# A nanobody against a Trichoderma CHAD domain-containing protein, swap by swap

The target was a CHAD domain-containing protein from Trichoderma, possibly a single domain of it.

Target sequence: MSTQPTAAALTDRFSRAYAVLRQKRLVYLREASALQRQTEDPWLVSRGLREVAYELVRVSERLLHLRELMRDCRVDCGVLGEDMESLTLEIEDDFVRLMREAGEVSRGRGAGTQVHHFFWFYGHA

Starting nanobody, numbered sequentially rather than by an antibody scheme: QVQLVESGGGLVQAGGSLRLSCAASGANARRLLMTWFRQAPGKEREFVAAVTSRGGITTYLPSVKGRFTISRDNAKNTVYLQMSSLKPEDTAVYYCGGVLLLSLFPFVGFAYWGQGTQVTVSS

Predicted complex (target, then binder):
Amino acid sequence: MSTQPTAAALTDRFSRAYAVLRQKRLVYLREASALQRQTEDPWLVSRGLREVAYELVRVSERLLHLRELMRDCRVDCGVLGEDMESLTLEIEDDFVRLMREAGEVSRGRGAGTQVHHFFWFYGHA
Amino acid sequence: QVQLVESGGGLVQAGGSLRLSCAASGANARRLLMTWFRQAPGKEREFVAAVTSRGGITTYLPSVKGRFTISRDNAKNTVYLQMSSLKPEDTAVYYCGGVLLLSLFPFVGFAYWGQGTQVTVSS
């Protein structure tokens, strides 16, 4: 016999999935901080910061997918939706900040290497 | 979709100042990460500055940092580039760009571009 989840049960499942994604962001941000404190090679720090920035974009992608699932299940989680939107905007800030820091750390690799890897592709796409 | 219109370019003497504006219109315009790029004759398009959609984080091409300031007014859906201490090497067509972050990585996404505005800095 099929058992359809209640709106409350679906909301709880979506809230737990959101919490996992929020925690992933925090773990990545701590990893970025550790790279800057513990790694002496500027090239490796710069690359690591860019990699963290791209992983944060993947978290934002998963947030979008989660919001689509909530819509498809007709779950109206206004507060949860607002929290996901806010987290997406925080991740945008994180991405740009980490790309800036990656560029600053690699100052001597060549003119225009700082934040330019991401913006170079964006500008030439 | 989003349309971007630059304005404020012109001819200015070295050491002078100029303020570029980029008016954005369309759905989701205020959600865009906004940028300025420039392209001098015979050169590839070069990143100049970026500002996040909520305005909290900015980043700059090193050679313009301290001379240029990017800002945005989300009430007017407008992004500005305040340029000061201009040099002949700043001469270029300046383009406003906008993108949703998810459109760029891990996916090659679509970006919105304005038509460009000419900035000429005479010696």

Every structure and binding effect described here came from computation, not measurement.

## Step 1. S53→N/L104→G

Taken as a whole, the S53→N/L104→G variant was predicted to bind far less tightly than the starting design, the first reference. Binder S53 in CDR2 had hydrogen-bonded to target E92, and binder L104 in CDR3 had rested against target F118 and Y122. Glycine leaves no side chain to cover those rings, and asparagine needs more room than serine. The variant could not be placed reliably on the target, so either swap could have been responsible. Neither was kept.

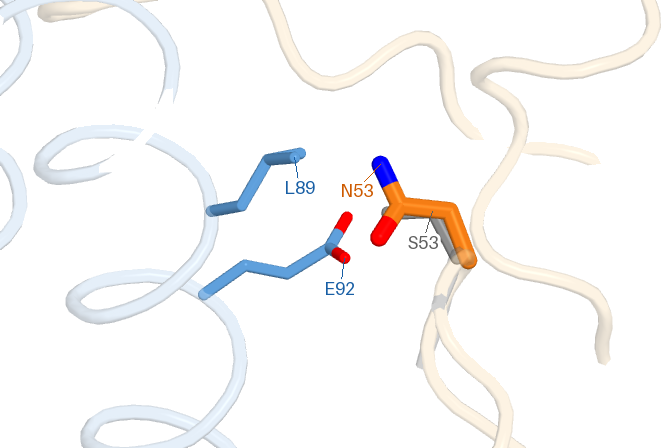
S53→N is overlaid on the earlier pose near target L89 and E92, with the old side chain gray, the new one orange and target residues blue. In every panel, a dashed line is a polar contact in that particular model; only those that persist from model to model count as bonds in the text.

## Step 2. I57→V/L100→R

I57→V/L100→R appeared beneficial to predicted binding. In CDR2, the smaller valine touched target D93, V96 and R97 just as isoleucine had. At binder position 100 in CDR3, neither leucine nor arginine made a lasting contact, while binder L61 parted from target H116. These contacts did not explain the gain. The variant became the reference.

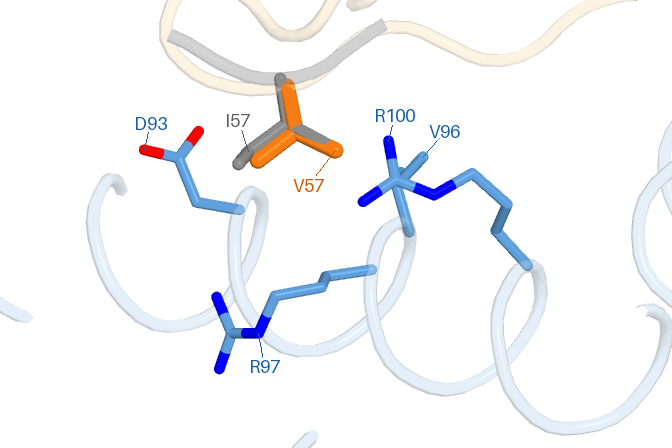
I57→V is shown with target D93, V96, R97 and R100.

## Step 3. R54→S/G55→R

With R54→S/G55→R built in, the binder was expected to be a tighter partner. In CDR2, binder S54 traded arginine's salt bridge to target D93 for a hydrogen bond, staying against target L89 but leaving E90. Binder R55 lay against target D93 and made a backbone hydrogen bond to it, where glycine had made no stable contact.

Elsewhere, binder L33, T52 and S53 gave up contacts with target E92, which instead formed a salt bridge with binder R100 and a backbone hydrogen bond with binder L101. Binder R100 also hydrogen-bonded to target T88. Part of the benefit may have come from this new pairing of arginine with an acidic helix. Both swaps were carried forward.

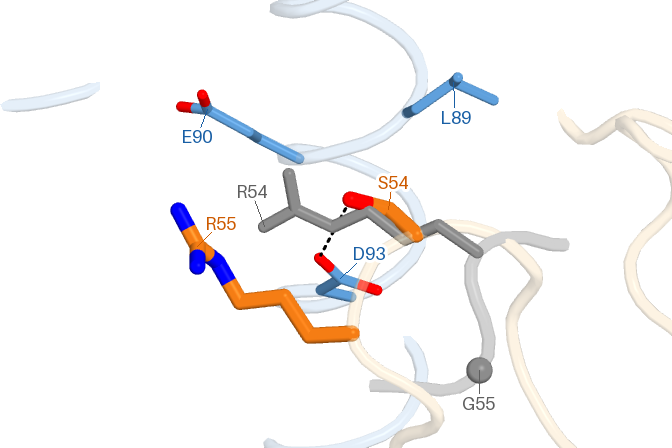
R54→S/G55→R is shown with target L89, E90 and D93.

## Step 4. R55→T/V57→I/R100→G/S103→L

According to the prediction, R55→T/V57→I/R100→G/S103→L made the binder much worse at holding the target. No dependable pose emerged. Glycine removed the charge that binder R100 had paired with target E85 and E92, and leucine lacked the hydroxyl of binder S103, a hydrogen-bond partner of target E61. Those losses were plausible causes, although the CDR2 swaps beside target D93 could also have mattered. The reference stood.

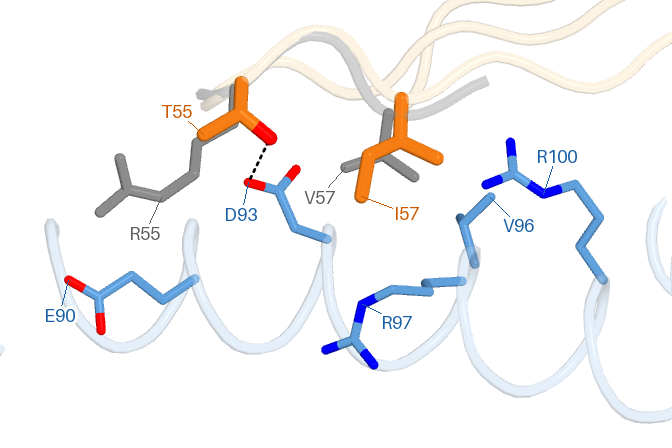
V57→I and R55→T are shown with target E90, D93, V96, R97 and R100.

## Step 5. S53→A/V99→T/V108→G/G109→K

As a set, S53→A/V99→T/V108→G/G109→K was predicted to give tighter binding than the reference. Binder S53 had by now only grazed target L89 and E92, so alanine probably sacrificed little. In CDR3, T99 lost valine's contact with target Y122, G108 brushed that ring, and K109 just reached target H124 and A125.

The clearest gain lay elsewhere, as binder L102 settled against target S60, E61 and L64, although binder T35 and G98 lost contacts with target Y122 and binder L101 left target F118. The loop may have seated itself better, but no single swap could be credited. All four entered the reference.

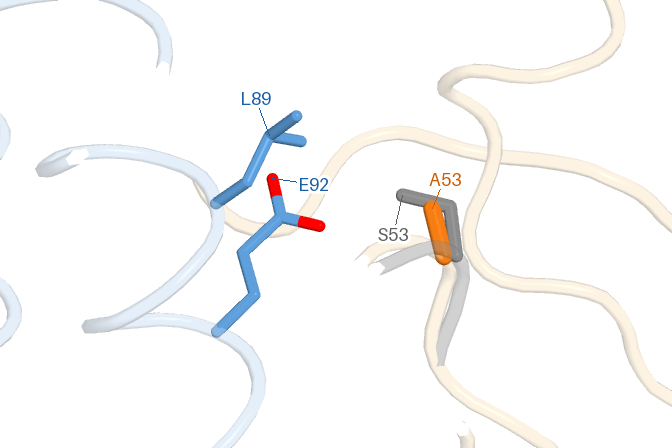
S53→A is shown with target L89 and E92.

## Step 6. T59→H/L102→H

T59→H/L102→H appeared detrimental to computed binding. Binder T59 in CDR2 had nestled among target V96, R100, H117 and F119, hydrogen-bonding to H117. Histidine retained only target R100, suggesting that its ring fitted this niche poorly. Binder H102 kept leucine's neighbours but offered them a more polar surface, and framework F37 lost target Y122 and G123. The pair was dropped.

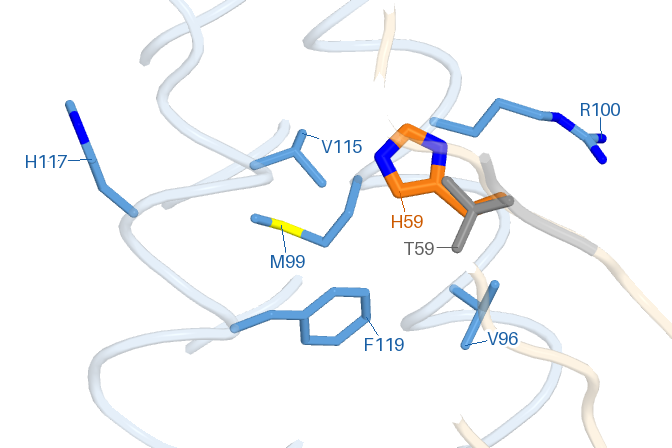
T59→H is shown with target V96, M99, R100, V115, H117 and F119.

## Step 7. T52→R/L102→N/F105→W/F110→W

Given T52→R/L102→N/F105→W/F110→W, the binder became a far looser partner in the prediction. Binder T52 in CDR2 had hydrogen-bonded to target D93. In CDR3, F105 had met target Y54, V57, F95 and F118, and F110 had met target F119 and Y122. Larger residues may have crowded these sites, while asparagine removed nonpolar surface beside target L64. Without a trustworthy pose, these remained guesses, and nothing was retained.

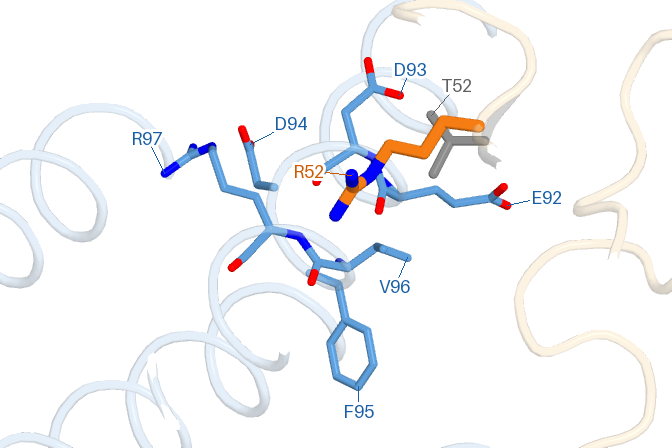
T52→R is overlaid on the earlier pose beside target E92 through R97.

## Step 8. R31→K/R55→K/L101→A/L104→E

In the model, R31→K/R55→K/L101→A/L104→E left the binder worse at holding the target. The lysines preserved much of what arginine had done: K31 in CDR1 still formed a salt bridge with target E85, and K55 stayed on target D93. In CDR3, however, A101 lost leucine's contacts with target V57, E92 and F95, and E104 left target F118 and Y122. The binder also shifted position. Lost hydrophobic packing seemed the likeliest cause, and the reference was unchanged.

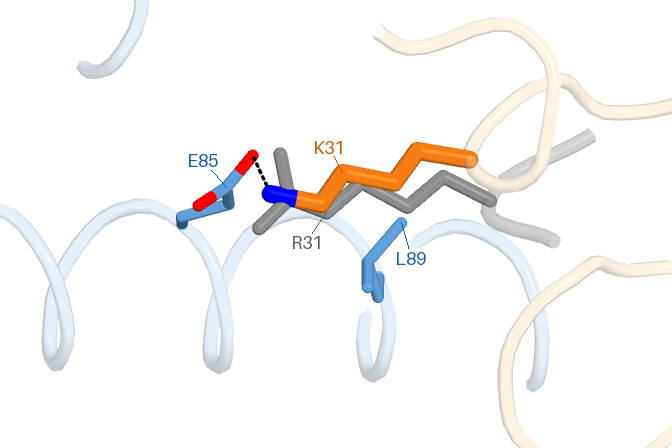
R31→K is shown with target E85 and L89.

## Step 9. T58→Y/K109→N

The T58→Y/K109→N variant was expected to bind much less tightly than the reference, and its placement was uncertain. Binder T58 in CDR2 had made a backbone hydrogen bond with target R100, and binder K109 had only skimmed the target's C-terminal end. Such modest contacts did not explain so large a loss. Both swaps were set aside.

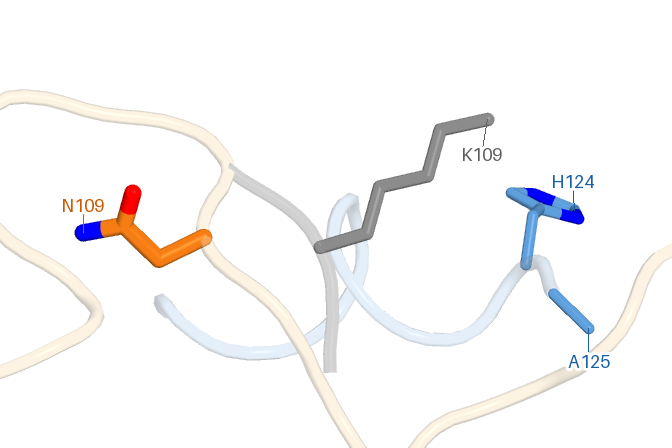
K109→N is overlaid on the earlier pose near target H124 and A125.

## Step 10. A50→L/T58→D/T59→Q/K109→L

A50→L/T58→D/T59→Q/K109→L appeared strongly detrimental to modelled binding. In CDR2, L50 reached target V96 as well as F119, and D58 kept the backbone hydrogen bond. Binder Q59, like histidine before it, lost target V96, H117 and F119, again hinting that compact threonine suited that niche. Binder L109 made no lasting contact, and binder R31 came near the similarly charged target R67. None of the swaps went forward.

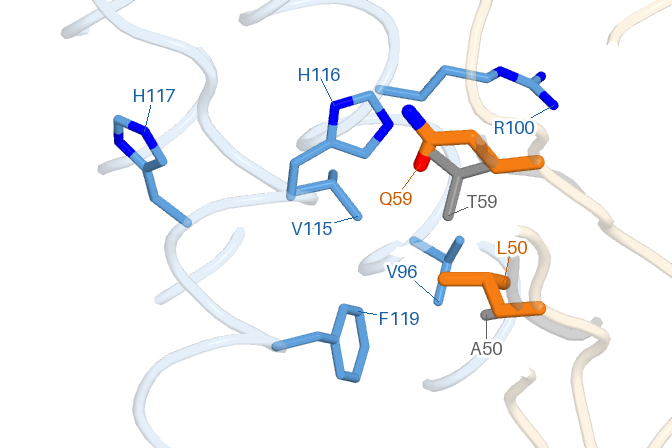
T59→Q and A50→L are shown with target V96, R100, V115, H116, H117 and F119.

## Step 11. L101→W/G108→I

With L101→W/G108→I engineered in, the target was predicted to find the binder a much looser partner. Both CDR3 residues nevertheless gained contacts: W101 added target S60 and I91, and I108 lay against target F121, Y122 and A125. But W101 hydrogen-bonded to the backbone of target T88 in place of the bond to E92, binder R100 lost its salt bridge to target E92, and binder L102 left target E61. The added bulk may have displaced more valuable interactions. The reference stayed.

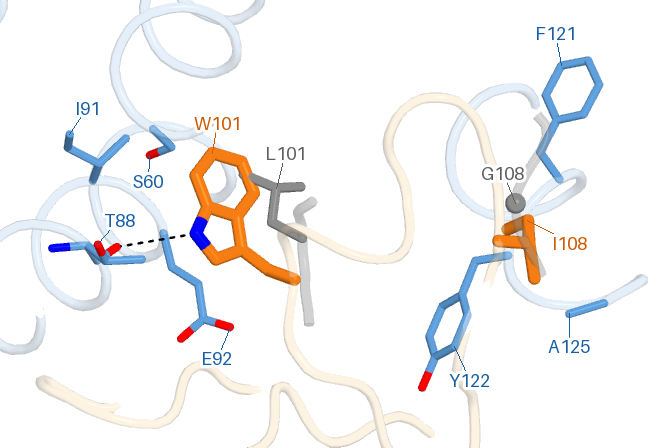
L101→W/G108→I is shown with target S60, T88, I91, E92, F121, Y122 and A125.

## Step 12. R31→L/G108→R

By the calculation, R31→L/G108→R made the binder far worse at holding the target. Leucine could not reproduce the salt bridge from binder R31 to target E85, and arginine put a long, charged side chain where glycine had sat near target Y122. Either could have hurt, but there was no reliable pose to inspect. The pair was discarded.

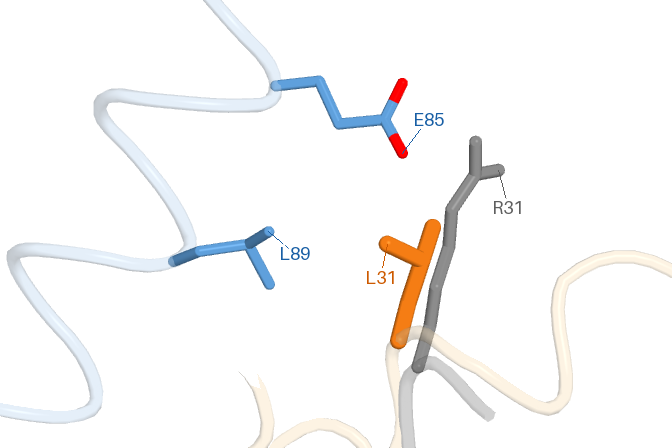
R31→L is shown with target E85 and L89.

## Step 13. R100→L/L101→I

Taken together, R100→L/L101→I was predicted to give weaker binding than the reference. Binder L100 merely grazed target E92, where arginine had formed salt bridges to both E85 and E92. Binder I101 kept target E92 and F95 but no longer reached target V57. Lost charge pairing and isoleucine's different branching could both have contributed. Neither swap was adopted.

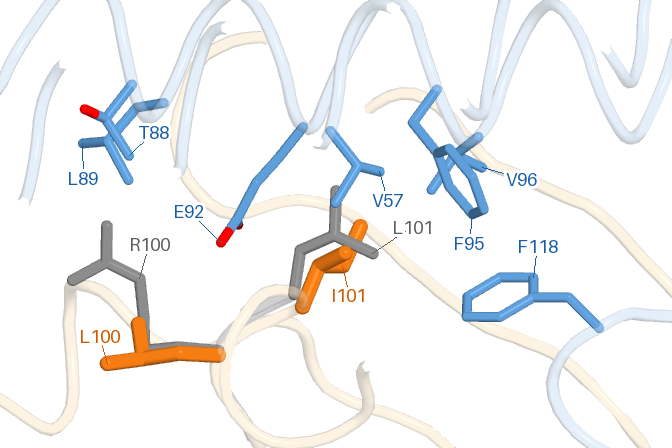
R100→L/L101→I is shown with target V57, T88, L89, E92, F95, V96 and F118.

## Step 14. L33→Y/R55→E/L101→Y/P106→G

L33→Y/R55→E/L101→Y/P106→G appeared highly detrimental to predicted binding, and no convincing complex formed. Binder L33 in CDR1 had touched target F119, and tyrosine may have been too large there or at binder position 101. Glutamate removed the like-charge pairing of binder R55 with target R25, but risked repelling target D93. Binder P106 had made no stable contact, though glycine could have loosened CDR3. The reference was kept.

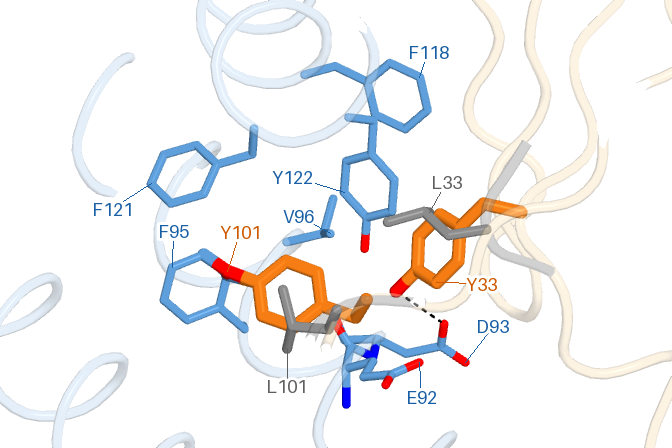
L101→Y and L33→Y are shown with target E92, D93, F95, V96, F118, F121 and Y122.

## Step 15. L33→H/R100→H

Carrying L33→H/R100→H, the binder was modelled as a far looser partner, with no well-defined pose. Histidine is mostly uncharged at neutral pH, so it was probably a poor substitute for arginine beside target E85 and E92. It was also more polar than the leucine that had covered target F119. The variant was dropped.

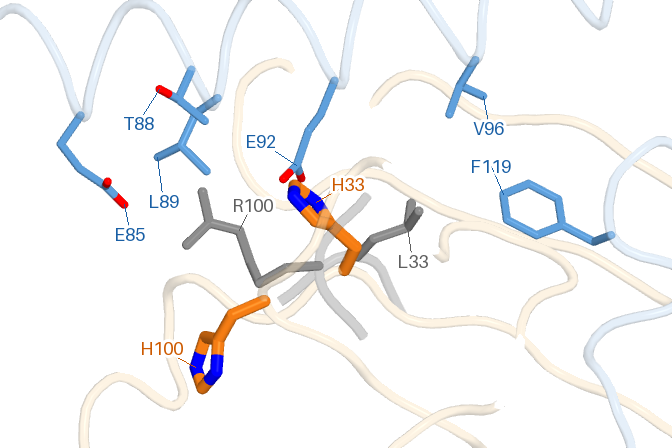
L33→H/R100→H is overlaid on the earlier pose with target E85, T88, L89, E92, V96 and F119.

## Step 16. T52→H/L102→Q

According to the prediction, T52→H/L102→Q greatly weakened the binder's hold. Histidine may have crowded the space threonine had filled against target D93 and V96, while glutamine offered target L64 a less hydrophobic partner. The pose was too uncertain to confirm either idea, and neither swap was kept.

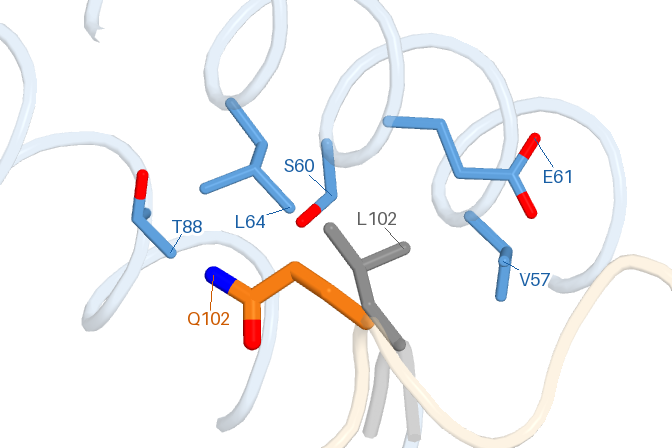
L102→Q is shown with target V57, S60, E61, L64 and T88.

## Step 17. L33→A/L102→V

The L33→A/L102→V variant was computed to bind far less tightly than the reference. Binder A33 lost target F119, and binder V102 left target S60, E61 and L64 for E92. The whole binder moved, separating its F37 from target Y122 and its T59 from target F119. Both replacements were nonpolar, which suggested that reach also mattered at one or both sites. The reference stood.

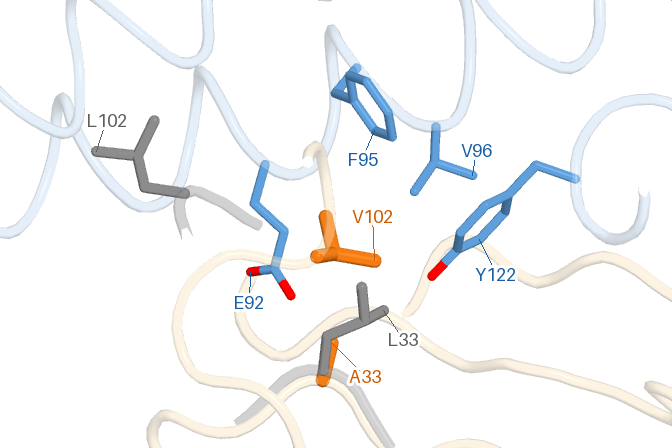
L33→A/L102→V is shown with target E92, F95, V96 and Y122, with the old binder overlaid on the new pose.

## Step 18. T52→I/T58→D

T52→I/T58→D appeared severely detrimental to computed binding and yielded no credible pose. Isoleucine lacked the hydroxyl with which binder T52 could hydrogen-bond to target D93. Aspartate had preserved the backbone bond to target R100 in step 10, but that variant had also fared badly, so neither swap could be cleared. Both were left out.

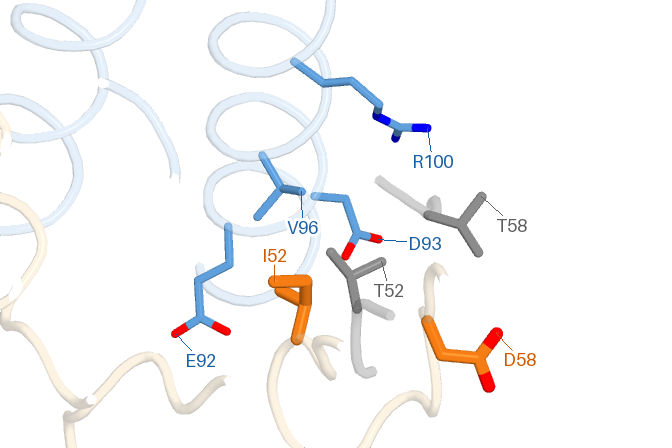
T52→I/T58→D is shown with target E92, D93, V96 and R100.

## The resulting design

The best design was the reference set in step 5, carrying S53→A/R54→S/G55→R/I57→V/V99→T/L100→R/V108→G/G109→K. It was predicted to bind far better than the starting nanobody, and its interface was modelled with confidence.

Final sequence: QVQLVESGGGLVQAGGSLRLSCAASGANARRLLMTWFRQAPGKEREFVAAVTASRGVTTYLPSVKGRFTISRDNAKNTVYLQMSSLKPEDTAVYYCGGTRLLSLFPFGKFAYWGQGTQVTVSS

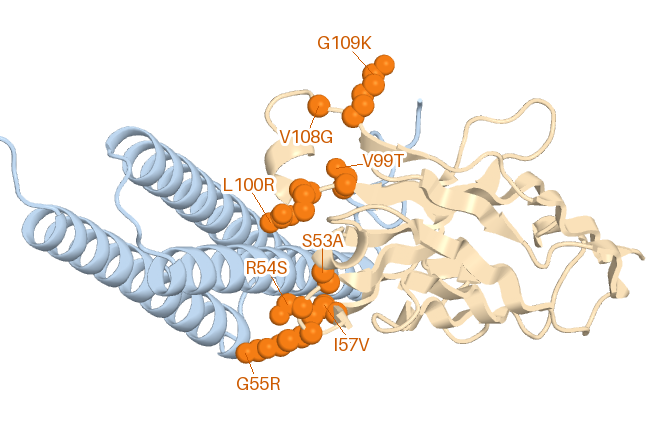
The whole final complex is shown with the target pale blue, the binder pale orange and the side chains that differ from the start as orange spheres.

## What this target wants from a binder

Every step combined swaps, so preferences at single positions were inferences.

Along the target's acidic helix, the predictions favored positive charge and small hydrogen-bonding residues. Binder R31 paired with target E85, binder R100 paired with E85 and E92, and binder T52, S54 and R55 gathered around target D93. Nearby, compact binder T59 fitted between target V96, H117 and F119.

On the target's nonpolar and aromatic surfaces, they favored leucine and phenylalanine. Binder L101 and F105 covered target V57 and F95, and binder L102 reached target L64. Binder L33, L104 and F110, helped by framework F37 and F47, held the target loop bearing F118, F119 and Y122.

The predictions disfavored variants that removed the charge at binder position 31 or 100, enlarged binder T52 or T59, or made the contacting leucines smaller, bulkier or more polar. Extra contacts did not ensure better predicted binding. The favored designs changed neighbouring CDR2 and CDR3 positions while keeping those central leucines and phenylalanines.